The starting design was an 86-residue minibinder that laid its first two helices against the strands and loops of UDP-4-amino-4,6-dideoxy-N-acetyl-beta-L-altrosamine N-acetyltransferase from Sulfuricurvum. All structures and binding changes here came from a model's assessment of each interface, not from measurement.

Target sequence: MRVQLLDFTTLDKEMLTTVLAWRNHSDIRHWMLSDDEISMQNHLQFVESLKNRADKRYFLVQREDAYIGVIDFTDITQNSAEIGIYSNPYMRGVGEALMHALIEYGFSTLGVKMLVATVFTDNERAKHLYEKFDFTETNRTFYKGREMIIMERSK

Starting binder sequence: MDELERFVRRINDLFQDLVRRSDDDDVFRYYRRFLRIVRDYRRDDDRDSRRRLLRDLLRVLLELYRYLRGQRGRPPKPDDDEPFLR

Predicted structure:
């Protein structure tokens, strides 16, 4: 099933409000680096900041008539990108579709040779999804007392 | 060449100790930059790449050192509410 990637910088305010509500949903927010809610003002400022940089790209993912989640790439260089994914919390079973879109965009469109995910060690769902798509643990790190694993996949 | 890799691993261990003890987001970002430099070197394993790795590592470490000595409040960072995730 093919998907369409909608750049955050092209979304209208209604869609930006929707993705913010997903990002702030407790099932999503808990696994982000900050568990704090993001204000609409900060969200809009962040999205505006994306317009003038090449090191970050954020996409709303649309499959047919449904908006299924967000994928993102940060710290983009010629060689690698850090990745992020969060689903529409009111849908189930969309993680694989999101991951397929992410891998295709990263390797084919961005042209990077490696994708890097950083995930809290107790986020079993995300860890399992990354492993299913051939990411492997290469390092560990910490953020404010919580342990994370760094997982990598090469093209 | 095992010795350069051992050196990089020792730096990584010390950096992780700092990151583990720190609440400073910019310290964490310096560590992410260190990791990115190491990744880039491992993809290009020739003599010039080894010299660039050492130069770039030294630069990151010196910048971190100066940051830690001169910090007088949190440096301004563009509002980035969507950090790398999971």
């Amino acid at each position: 099933m093919r998907v369409q990637l909608l750049d955050f910088t092209t979304l209208d305010k209604e869609m930006l409000t929707t993705v913010l509500a997903w990002r702030n949903h407790s099932d999503i927010r808990h696994w982000m680096l900050s568990d704090d809610e993001i204000s609409m003002q900060n969200h809009l400022q962040f999205v505006e900041s994306l317009k003038n940089r090449a090191d970050k790209r954020y996409f709303l993912v649309q499959r047919e008539d449904a908006y299924i989640g967000v994928i993102d790439f940060t710290d983009i260089t010629q060689n690698s990108a850090e990745i992020g994914i969060y689903s529409n919390p009111y849908m189930r079973g969309v993680g694989e579709a999101l991951m397929h879109a992410l891998i295709e965009y990263g390797f084919s469109t961005l042209g990077v040779k490696m994708l890097v995910a950083t995930v809290f060690t107790d986020n079993e769902r995300a860890k399992h999804l990354y492993e299913k798509f051939d990411f492997t643990e290469t390092n560990r790190t910490f953020y404010k007392g919580r342990e994370m694993i760094i997982m990598e996949r090469s093209k | 060449m095992d010795e350069l890799e051992r050196f990089v691993r020792r730096i990584n261990d010390l950096f992780q100790d700092l990151v583990r003890r720190s609440d400073d987001d910019d310290v964490f970002r310096y560590y992410r930059r260190f990791l990115r430099i190491v990744r880039d070197y491992r993809r290009d394993d020739d003599r010039d790449s080894r010299r660039r790795l050492l130069r770039d590592l030294l630069r990151v470490l010196l910048e971190l050192y100066r940051y830690l000595r001169g910090q007088r409040g949190r440096p301004p960072k563009p509002d980035d509410d969507e950090p790398f995730l999971r």

On binder helix 1, Q16 hydrogen-bonded to the target's N139 and R140 backbone, while V19 and R20 rested on target F142. On helix 2, F28 sat against target L33, Y143 and M148, and Y31 met target N139 and T141. Binder R36 and R39 paired with the target's acidic D75, E82 and E152, and R43 lay on target N79 and M114. The binder's C-terminal tail reached another surface, including target M32 and F46. This design was the first reference, the running best against which variants were compared.

The first variant, E82L in the binder's tail, left predicted binding unchanged. The glutamate had rested on target F46, whereas leucine only grazed target L33 and Y143, suggesting that the F46 contact contributed little.

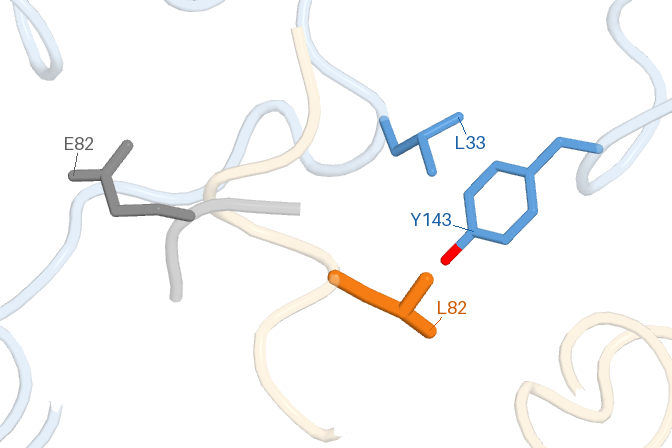
Binder E82L near target L33 and Y143, with the old binder laid onto the new pose, the old side chain gray, the new one orange and target residues blue. The close-ups each come from a single predicted structure, whose polar contacts are dashed; some don't hold up in repeat predictions, and the text doesn't count them.

Next door, P83E was predicted to be tolerated. Proline had brushed target R23, L33 and Y58, and glutamate formed a salt bridge with target K56. Exposed charge pairs often gain little over contact with water, which may have applied here.

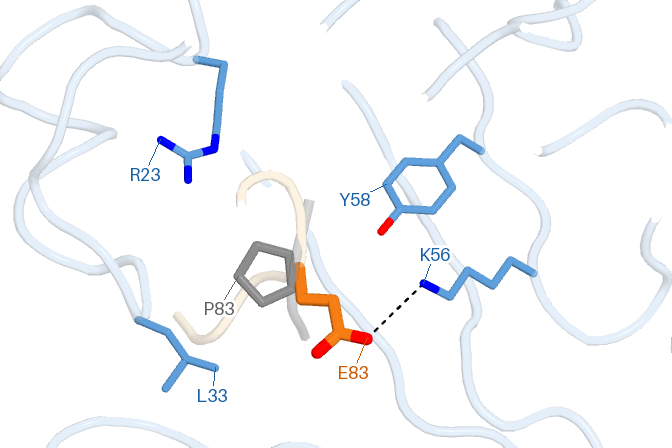
Binder P83E with target R23, L33, K56 and Y58.

With E82Q, predicted affinity again held steady. Glutamine gave up target F46 and found no lasting partner, and binder V19 came off target F142, both without apparent cost.

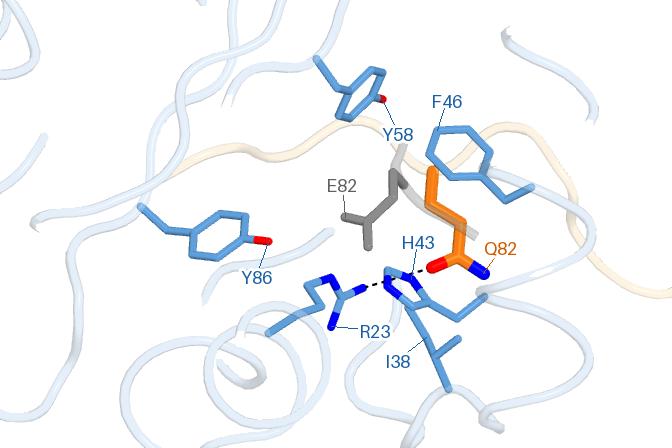
Binder E82Q with target residues including I38, H43, F46 and Y58.

On helix 2, F28Y made no appreciable difference to predicted binding. Tyrosine kept the ring against target Y143 and M148 but lost L33, while binder D81 gained a salt bridge with target K56. The added hydroxyl made no hydrogen bond to the target.

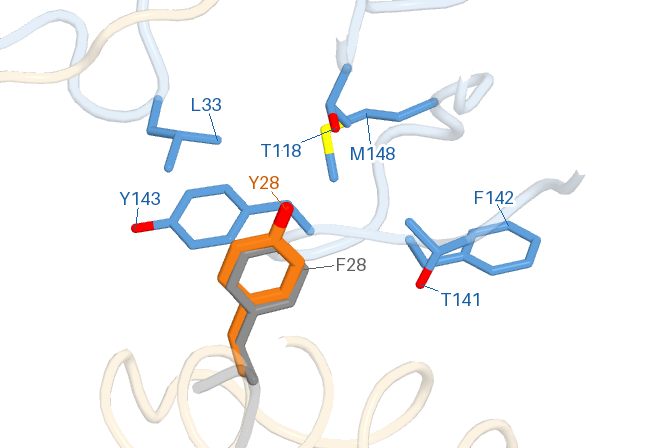
Binder F28Y among target L33, T118, T141, F142, Y143 and M148.

A variant combining N12A, Y31S, R36L and R86T sharply decreased predicted affinity. It could not be placed reliably on the target, so its contacts were unknown. The replacements removed the Y31 side chain that met target N139 and T141, the R36 charge that paired with target D75, and the R86 side chain near target G84 and A126. Binder N12 had only skimmed target N139. Losing several supports together probably mattered, but no single replacement could be blamed.

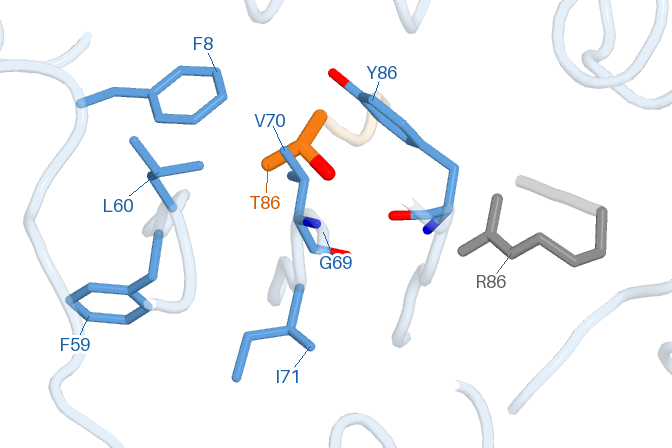
Binder R86T, with the variant laid onto the earlier pose, and target residues including F59, V70, I71 and Y86.

D23L, in the loop between the first two helices, was neutral for predicted binding. Leucine leaned on target K144, which aspartate had hardly reached. The binder shifted, bringing its D81 to target K56 and its P83 to target I38 while taking F28 off target M148, so gains and losses may have cancelled.

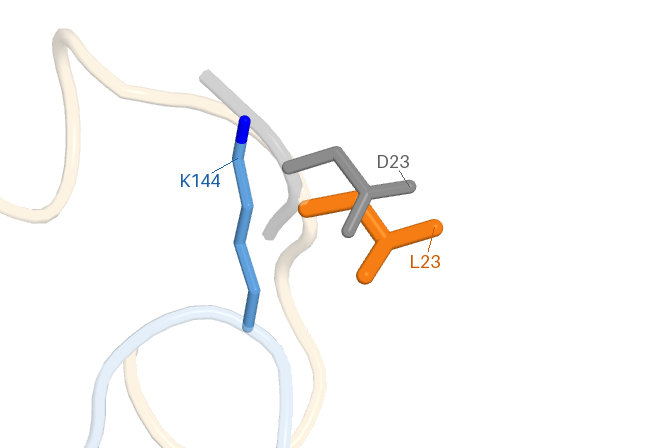
Binder D23L beside target K144.

The tail replacement F84H was also predicted to be tolerated. Phenylalanine had lain against target L33, whereas histidine made only glancing contact with target D72, and binder R43 lost target M114. The starting design remained the reference.

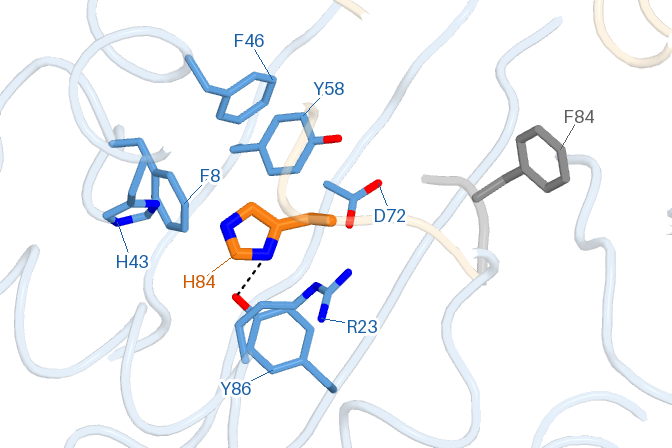
Binder F84H, with the old binder laid onto the new pose, and target residues including F46, Y58 and D72.

R43F, on helix 2, greatly increased predicted affinity. Phenylalanine kept the arginine's contacts with target N79 and M114 and added K113, although binder V19 loosened from target F142. Methionine and the hydrocarbon stem of lysine offer a nonpolar surface that plausibly suited a ring, and removing a positive charge near K113 may also have helped. This variant became the reference.

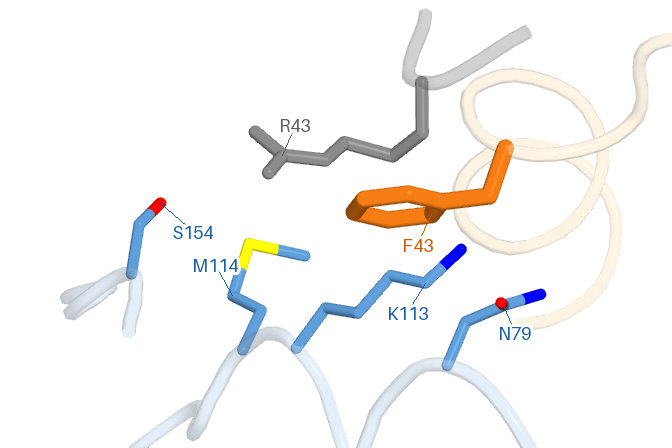
Binder R43F with target N79, K113, M114 and S154.

Together, D23G and D25A left predicted binding unchanged and were not kept. Binder position 23 stayed at the fringe of target K144. Alanine at 25 still touched target Y143 but lost the aspartate's hydrogen bond to it and the salt bridge with K144, so those polar contacts appeared dispensable.

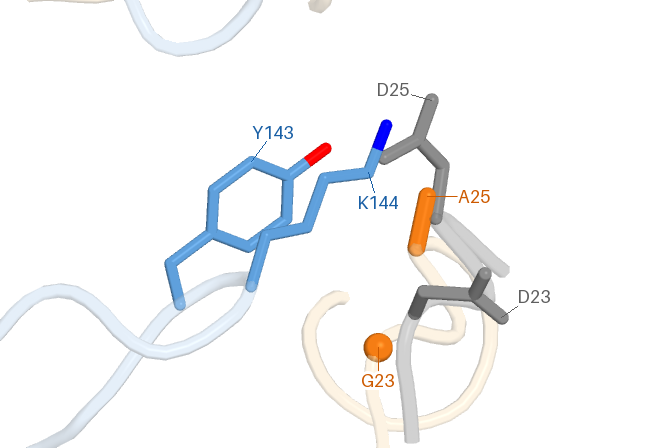
Binder D25A and D23G with target Y143 and K144.

Pairing R32K with R86G improved predicted binding. On helix 2, arginine had formed a salt bridge with target D75, and lysine reached both target D75 and target E82. At the tail's end, R86 made only faint contacts in this reference, as did glycine. A better fit to the acidic patch was a plausible cause, though neither replacement was tested alone. Both joined F43 in the new reference.

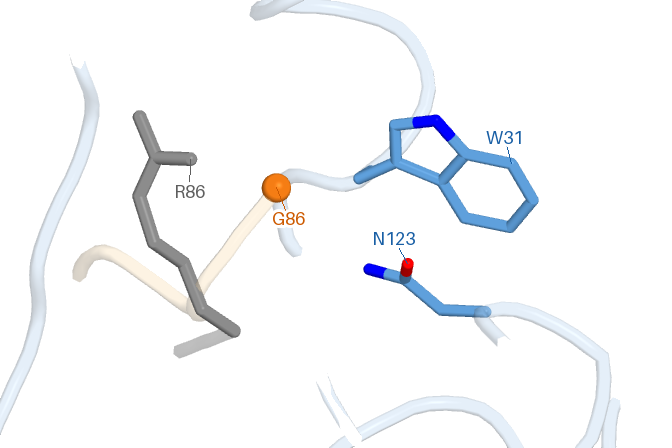
Binder R86G near target W31 and N123, with the old binder laid onto the new pose.

F28Y was tried again on this background, and predicted affinity stayed level. This time tyrosine added target L33 to the contacts with Y143 and M148. Since L33 had now been both lost and gained without effect, that contact did not seem decisive.

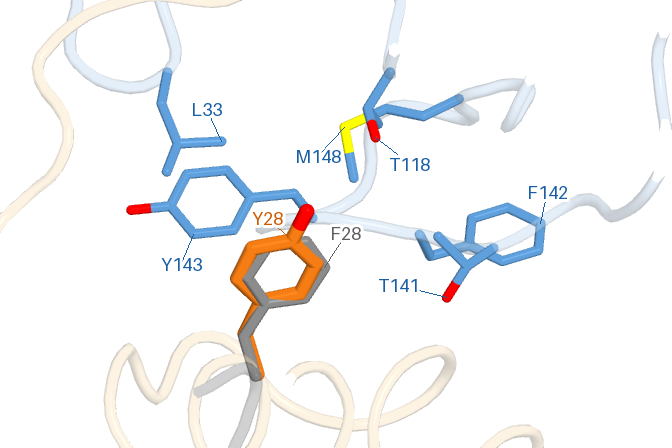
Binder F28Y with target residues including L33, Y143 and M148.

The combination of Y31R, D40E, F43A and L85Y was predicted to be damaging. Alanine at 43 lost the ring's hold on target N79, K113 and M114. Binder R31 kept a hydrogen bond to target N139 and traded T141 for the R140 backbone, while E40 preserved the bond to target T77. In the tail, Y85 left target Y130 for I38, F46, Y58 and a hydrogen bond to H43.

The pose also shifted, and among other rearrangements binder Q16 lost its bond to target R140 and binder R39 replaced R42 at target E152. Given the earlier R43F result, the missing ring was a likely contributor, but this variant did not isolate it. The reference stayed as it was.

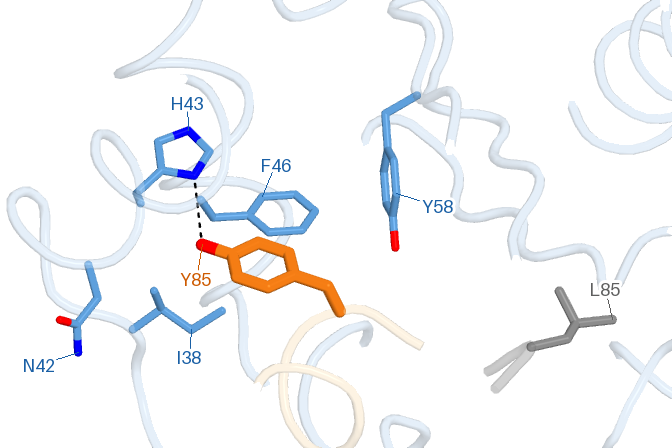
Binder L85Y with target I38, N42, H43, F46 and Y58, the old binder laid onto the new pose.

With V19A, Y31H, R66A and G86H, predicted affinity increased. Alanine at 19 settled on target F142, which valine had only brushed in the reference. Histidine at 31 stayed against target T141 and hydrogen-bonded to it instead of N139, while binder N12 and Q16 gained hydrogen bonds to N139. The smaller side chains may have let helix 1 seat more closely.

Binder F28 also regained target L33, whereas D25 lost its polar contacts and R39 lost its salt bridge with target E82. Neither A66 on helix 3 nor H86 held on to the target, so contacts did not explain any part they played. Credit belonged to the set, and all four replacements entered the reference.

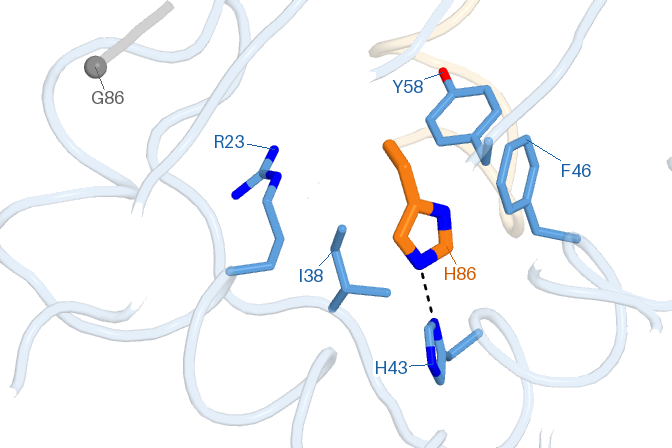
Binder G86H, with the old binder laid onto the new pose, and target R23, I38, H43, F46 and Y58.

N12H, on helix 1, reduced predicted binding. Asparagine had hydrogen-bonded to target N139, but histidine scarcely reached it, and binder Q16 lost its bond to N139 as well. The bulkier ring probably disturbed a small network of amides that depended on precise spacing, and N12 was retained.

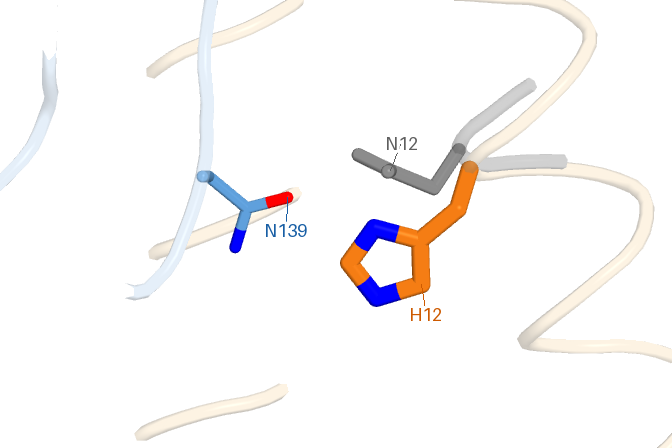
Binder N12H beside target N139.

Combining F28Y with F84G had no clear effect on predicted affinity. Tyrosine kept target L33, T141, Y143 and M148 but lost T118. Binder F84 had no stable partner in the reference and glycine merely grazed target M32, so there was apparently little to lose. Neither replacement was kept.

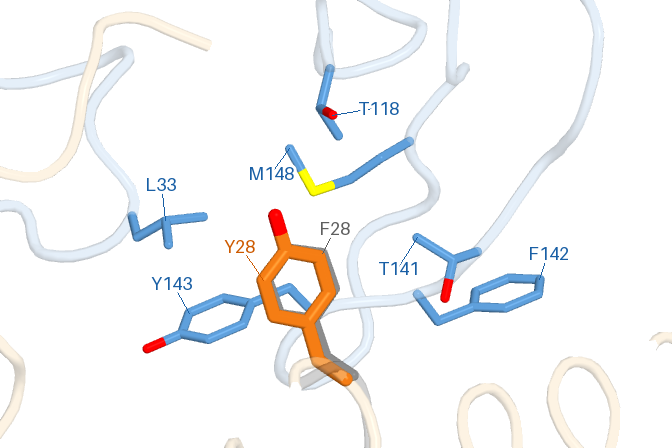
Binder F28Y with target residues including L33, T118, T141, Y143 and M148.

The best design overall carried V19A, Y31H, R32K, R43F, R66A and R86H relative to the start, and its predicted binding was greatly improved, with a confidently modelled interface.

Final binder sequence: MDELERFVRRINDLFQDLARRSDDDDVFRYHKRFLRIVRDYRFDDDRDSRRRLLRDLLRVLLELYAYLRGQRGRPPKPDDDEPFLH

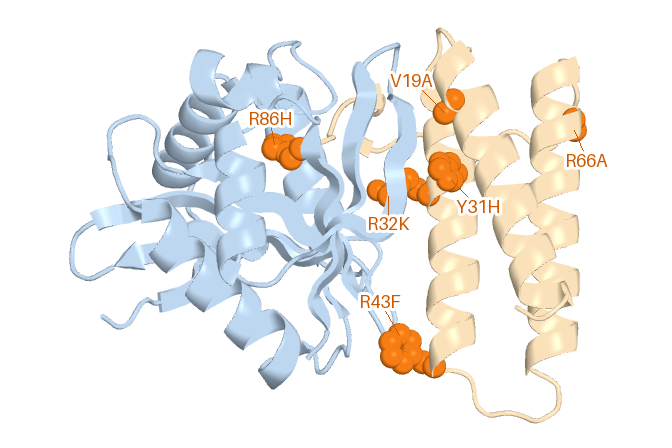
The final complex, with the target pale blue, the binder pale orange and side chains that differ from the start as orange spheres.

Against this target, the predictions favored an interface carried by binder helices 1 and 2. The clearest preference was for phenylalanine at binder position 43, against target N79, K113 and M114. Target N139 was well served by the amides of binder N12 and Q16, with binder A19 and R20 on target F142 and H31 on target T141. At binder position 28, either phenylalanine or tyrosine suited the patch around target Y143 and M148. The target's acidic D75, E82 and E152 were matched by positive side chains at binder positions 32, 36, 39 and 42, while binder D40 hydrogen-bonded to target T77.

The predictions disfavored histidine at binder position 12, and combinations that removed the ring at 43 or stripped the ring at 31 along with the charge at 36. Replacements confined to the tail or to positions 23 and 25 made little predicted difference, even when they created new contacts.